Designing a minibinder against a ribonuclease H-like protein from Hyloidea

The binder covers a face of this ribonuclease H-like protein built mostly from β-strands and their flanking loops. Of its 73 residues, the second helix lies across those strands, the first helix sits alongside, and a short strand pairs with the edge of the target's sheet. All structures and binding effects described here are computed, and none has been measured.

Target sequence: MFRTDRHPEDRVIFADGSRFYMGGTYVTGFALLDETKGTQSLVSIPGHMSAQMAELEAVKEALLLQPQGKLTIYSDSSYVVFSLTLNLDTWKRQGFVDSQNKALAHLSVLKELWEWGMAHMAKAAIIKIPAHQKGDEPLTLGNNKAD

Starting binder: MKTTRELVADVARASRRAIEEKKRNPGGKSAAAIEAFIMRQVKMVLRAALRLLYAGNGGRPLTEITRVDVDLQ

Predicted complex (target, then binder):
Amino acid sequence: MFRTDRHPEDRVIFADGSRFYMGGTYVTGFALLDETKGTQSLVSIPGHMSAQMAELEAVKEALLLQPQGKLTIYSDSSYVVFSLTLNLDTWKRQGFVDSQNKALAHLSVLKELWEWGMAHMAKAAIIKIPAHQKGDEPLTLGNNKAD
Amino acid sequence: MKTTRELVADVARASRRAIEEKKRNPGGKSAAAIEAFIMRQVKMVLRAALRLLYAGNGGRPLTEITRVDVDLQ
Repeated sequence: MFRTDRHPEDRVIFADGSRFYMGGTYVTGFALLDETKGTQSLVSIPGHMSAQMAELEAVKEALLLQPQGKLTIYSDSSYVVFSLTLNLDTWKRQGFVDSQNKALAHLSVLKELWEWGMAHMAKAAIIKIPAHQKGDEPLTLGNNKAD
Repeated sequence: MKTTRELVADVARASRRAIEEKKRNPGGKSAAAIEAFIMRQVKMVLRAALRLLYAGNGGRPLTEITRVDVDLQ
């Protein structure tokens, strides 16, 4: 099971996934910002993959960057954070099915993440960042972030 | 059009400044706001970079996995 609390010495990675419609098709991908190493990665994946799949892939990629060490992953996805910190062990015991005995969405990557959690328990935290904080503009950095 | 690297680099500098500000003020309350700001930067860069990759692919679906890595400087 993944931790839900940050340890002071953890490497910190921000993870995000997105899917949006563009030009008659969908585009899907994920991003990692590695606060400790000072790098940012962006990865496109096939557009038929969901945003939630992209978010799970981002977490998997972050775990691969530091499988042996202390790591905190931030995500704004309730699905990803609660799936991995609250539900994963129960889903494994139940065979990755929902209450109607149908296979869970993203079953394959959830199984991989359960296996990582088994091998690396207590070495990685997955923490939800609130979706929005009104008035959270403490940094007037002058950057063009949109458009 | 900016390259994916150029776009990522511009916003990565904003993220680096935010990370540095968080380190200067470890006292808690502003840390959550700074982390939310960083998360917004990550989300914005992802969407912008995917748009640029799509355009660079001639407006065709992105069927292969493509990776871009950039130092935050």

Substitutions always refer to the binder. Each variant is compared with the parent sequence, meaning the best design so far.

1. R17->A changes a first-helix residue with no steady target contact, and L46->F replaces a second-helix leucine nestled against target D16, G17, S18, G29, F30, A31 and L42. When the pair is modeled, the complex is destabilized. The phenylalanine reaches target F20 but loses D16 and G17. This small-residue floor may be too shallow for a ring, though the two substitutions are not separated.

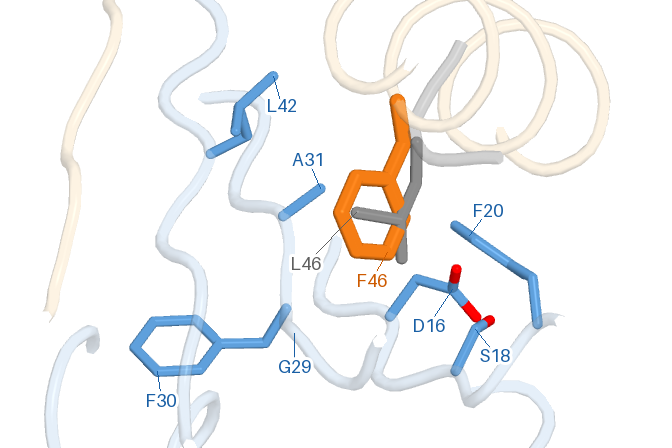
L46->F near target D16, S18, F20, G29, F30, A31 and L42, with the old side chain gray, the new one orange and target residues blue. Only one of the repeated predictions is pictured each time, with dashes for its possible hydrogen bonds; the text counts only contacts that most of the models share.

2. A14->E alters a first-helix position without steady contact, while D69->K removes a hydrogen bond from the binder's strand to target S41. With both present, the binder's grip is predicted to hold. E14 finds no partner and K69 only grazes target Q40 and S41, so that hydrogen bond seems dispensable.

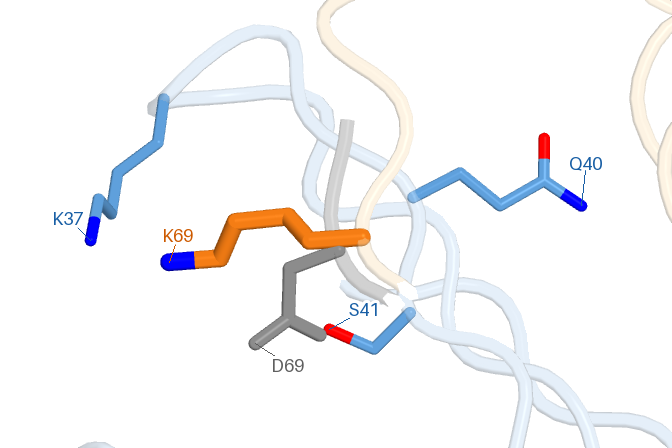
D69->K near target K37, Q40 and S41.

3. L46->W revisits the leucine over target G17 and G29, and T66->R replaces a strand threonine with two kinds of hydrogen bond to target S44. The variant shows reduced predicted binding. R66 keeps only the backbone pairing. W46 hydrogen-bonds to target D16, but binder L50 loses target V27, T28 and G29, suggesting that the bulky ring unseats its neighbor.

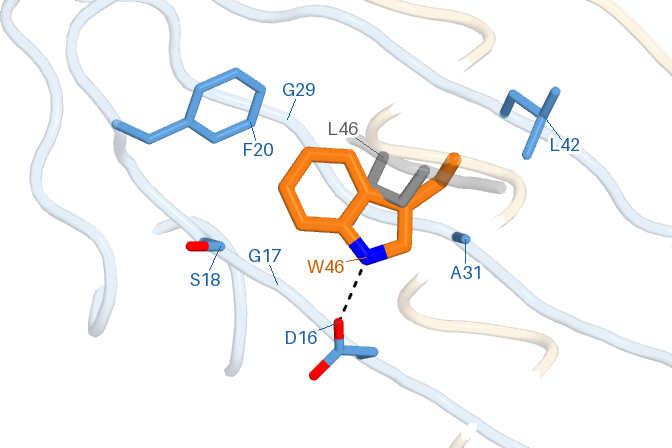
L46->W near target D16, G17, S18, F20, G29, A31 and L42.

4. L72->Y and Q73->N change the binder's tail, where the leucine touches target L33, G38 and T39 and the glutamine has no steady partner. The binder bearing both is predicted to outperform the parent sequence, and replaces it. Y72 keeps the leucine's contacts and hydrogen-bonds to the backbone of target D34, while N73 bonds to that of K37. Either could help fasten the tail.

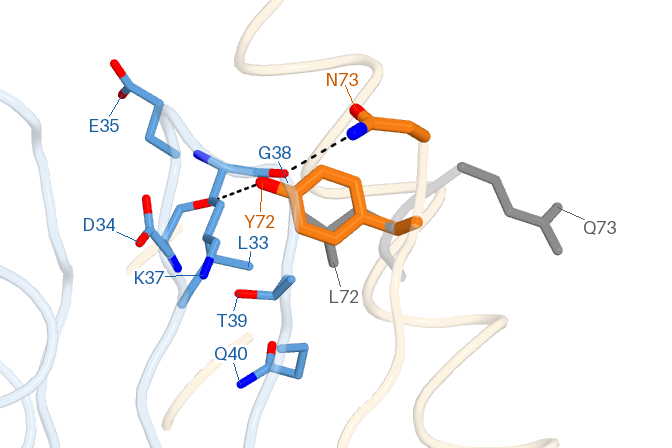
L72->Y and Q73->N near target L33, D34, K37, G38 and T39.

5. L50->K replaces a second-helix leucine resting against target F20, V27, T28, G29 and S44. Modeling suggests a large loss of affinity, and the binder has no reliable placement. The likely cost is burying a charge in a mostly nonpolar patch.

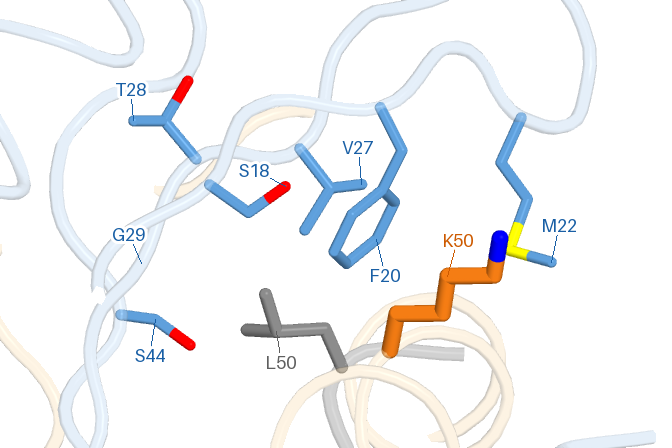
L50->K near target F20, V27, T28, G29 and S44.

6. E35->D shortens a second-helix glutamate that forms a salt bridge with target R6 and touches F14 and Y74. T66->V and V68->D change strand residues paired with target S44 and L42. Modeled together, they destabilize the complex. D35 keeps F14 and lies near the like-charged target E35. Both strand positions lose their backbone hydrogen bonds, a plausible cause since aspartate suits strands poorly.

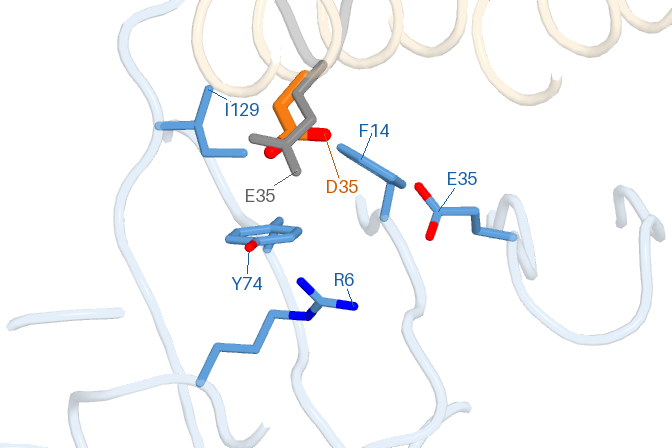
E35->D near target R6, F14, E35, Y74 and I129.

7. V68->M and V70->T replace strand valines paired with the backbone of target L42 and Q40. The binder's hold is expected to loosen. Both pairings survive, although binder V8 loses target Q40, A49 loses L42, and the salt bridge to target R6 opens. The valines may support the binder's own packing, but the contacts give no clear explanation.

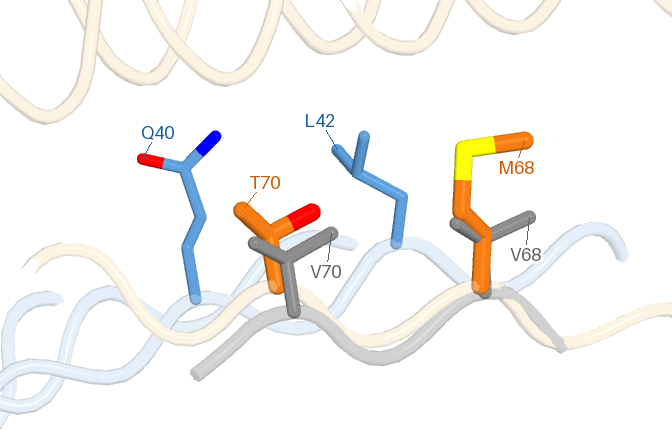
V68->M and V70->T near target Q40 and L42.

8. V8->E puts a charge on the first helix where valine touches target Q40 and L42. The variant binds less well in the prediction. E8 makes no steady contact, and that helix's other contacts rearrange, as though it shifts to keep the carboxylate out of a nonpolar seam.

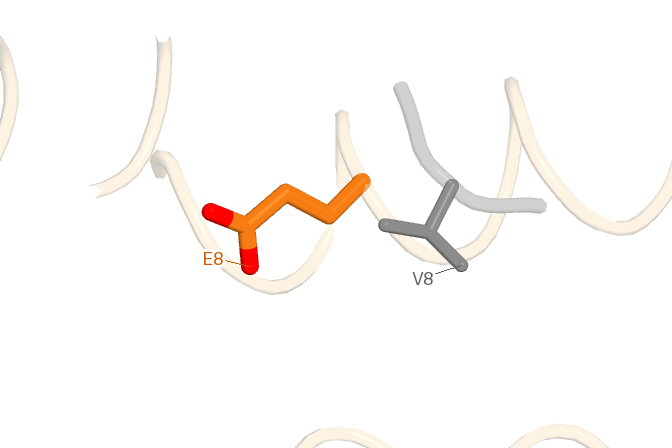
V8->E, with the old binder laid onto the new pose and no target residue close enough to draw.

9. A12->P changes a first-helix alanine touching target Q40, E35->D shortens the glutamate bridging to target R6, and A49->K enlarges a second-helix alanine against target L42. This binder is predicted to fall far short of the parent sequence. P12 loses its contact, D35 touches target F14 and I129, K49 stays against L42, and binder Y72 loses its hydrogen bonds. A proline within a helix and a charge against leucine are both plausible causes.

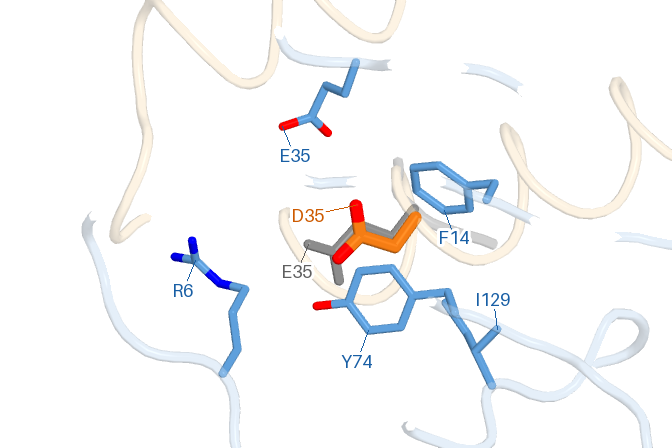
E35->D near target R6, F14, E35, Y74 and I129.

10. R47->M and R51->K replace second-helix arginines that both touch target F20, with R51 also reaching M22. Modeling suggests that affinity is retained, and the parent sequence stays. M47 still meets F20, and K51 keeps M22. The arginines probably contribute mainly their aliphatic stems.

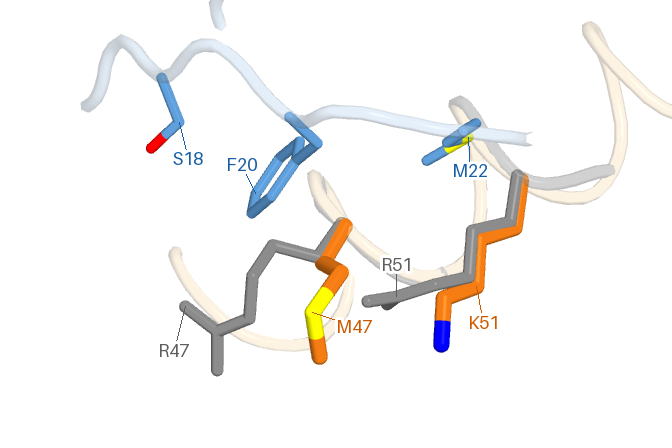
R47->M and R51->K near target S18, F20 and M22.

11. E35->D now comes alone, shortening the glutamate that contacts target R6, F14 and Y74. In the model the complex is stabilized, and this becomes the parent sequence. D35 touches target F14 and I129, but gives up the salt bridge and sits near target E35, so the contacts do not readily explain the gain. The losses in variants 6 and 9 probably came from the accompanying substitutions.

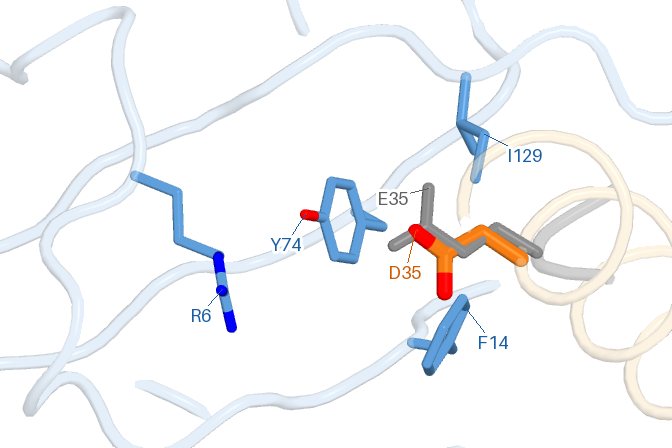
E35->D near target R6, F14, Y74 and I129.

12. M39->Q replaces a second-helix methionine lying against target F14, D16, D76, I129 and A131. The predicted hold is about the same, so the substitution is not kept. Q39 retains F14 and I129 and hydrogen-bonds to the backbone of target A15, apparently offsetting the lost packing in this partly polar pocket.

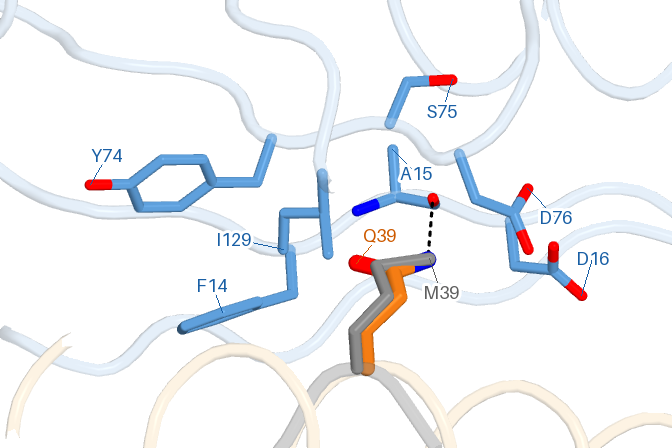
M39->Q near target F14, A15, D16, D76 and I129.

13. R40->T, R51->A and Y54->D shorten three second-helix residues. R40 touches target A131 and H132, R51 touches F20 and M22, and Y54 lies against M22, T25 and V27 while hydrogen-bonding to the backbone of M22 and G23. The variant shows weaker computed binding. T40 bonds to the H132 backbone, A51 keeps only M22, and D54 keeps only V27. Losing the tyrosine's broad contact is a likely contributor, though it is not isolated.

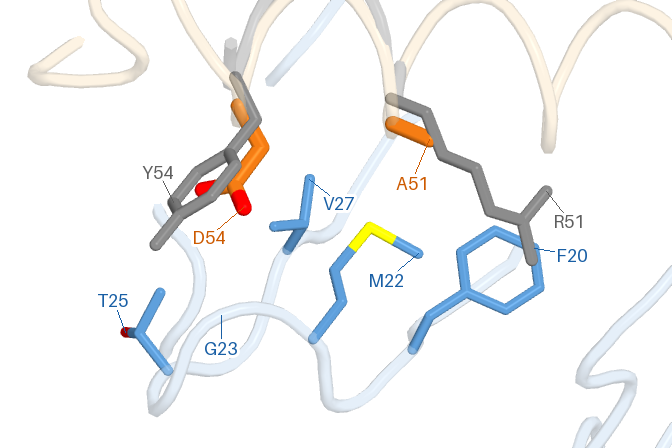
Y54->D and R51->A near target F20, M22, G23, T25 and V27.

14. R16->Y changes a first-helix residue without steady contact, M39->Q replaces the methionine by target F14 and I129, and Y72->L removes the tyrosine bonded to target D34. The binder bearing all three is predicted to outperform the parent sequence, and takes its place. Y16 meets target L33, Q39 bonds to the A15 backbone, and L72 touches G38, T39 and Q40. Since M39->Q alone was neutral, the new aromatic contact is an attractive explanation, but the substitutions may act together.

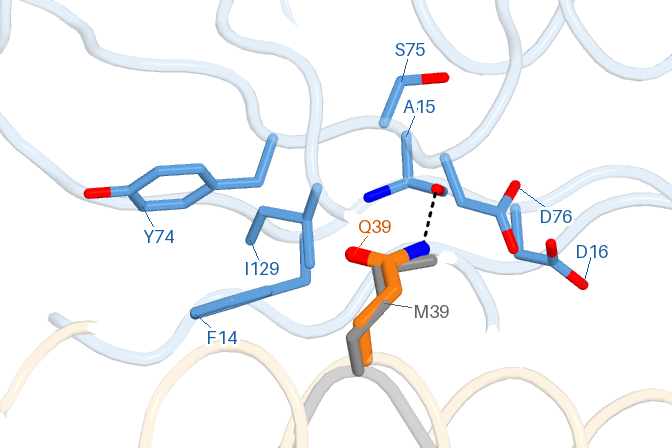
M39->Q near target F14, A15, D16, D76 and I129.

15. A49->E replaces the alanine facing target L42. Modeling suggests that affinity drops sharply. E49 remains against L42, while binder V8 loses that leucine and Y16 loses target L33. Together with the lysine in variant 9, this suggests the site cannot accommodate a long, charged side chain.

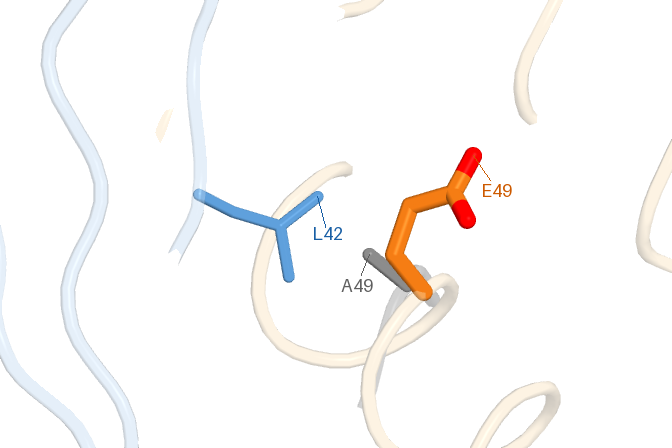
A49->E beside target L42.

16. A12->L enlarges an alanine that brushes target Q40 and L42, and L46->Y replaces the leucine over target G17 and G29. R67->E reverses a strand charge that touches target S41 and V43 and forms a salt bridge with E61. When these are modeled, the complex is destabilized. L12 reaches target L42, but binder V8, V45 and A49 lose it. Y46 bonds to the backbone of target G29 and F30 yet loses D16 and G17, and E67 keeps only V43. Crowding and the lost salt bridge could both contribute.

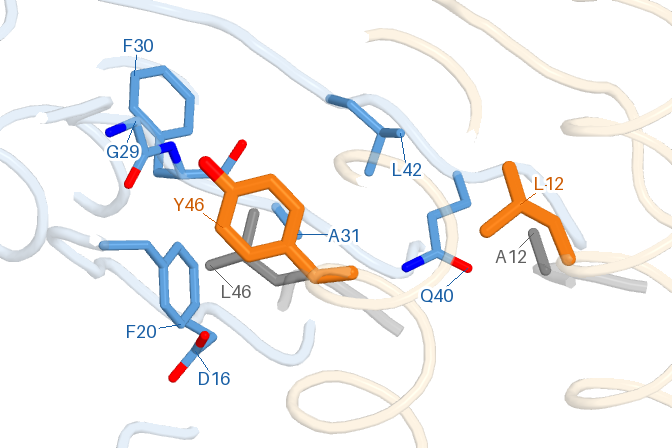
L46->Y and A12->L near target D16, F20, G29, F30, A31, Q40 and L42.

The best design is variant 14, which differs from the start by R16->Y, E35->D, M39->Q and Q73->N. It is predicted to bind far better than the starting binder, with a confidently modeled interface.

Final binder: MKTTRELVADVARASYRAIEEKKRNPGGKSAAAIDAFIQRQVKMVLRAALRLLYAGNGGRPLTEITRVDVDLN

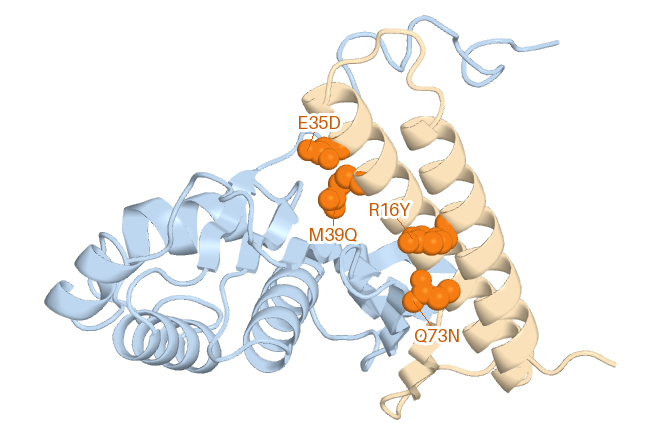
The final complex, with the target pale blue, the binder pale orange and side chains that differ from the start as orange spheres.

For this target, the predictions favor a helix with a compact nonpolar center: leucine at binder position 46 over target G17 and G29, leucine at 50 by target F20, and alanine at 49 and valine at 8 against target L42. Around it, the best design places Y54 by target M22 and V27, Y16 on target L33, and K43 between target D16 and D76. Position 35 does better with aspartate than glutamate, and 39 accepts methionine or glutamine. The binder's strand should keep its backbone pairing to target Q40, L42 and S44, preferably with valines at 68 and 70, with R67 facing target E61 and N73 reaching the K37 backbone. Binder positions 14, 47 and 69 appear tolerant, and 51 accepts lysine. The models argue most directly against charges at 8, 49 and 50. Aromatic rings at 46, proline in the first helix and aspartate at 54 or 68 also look best avoided, though these were seen only alongside other substitutions.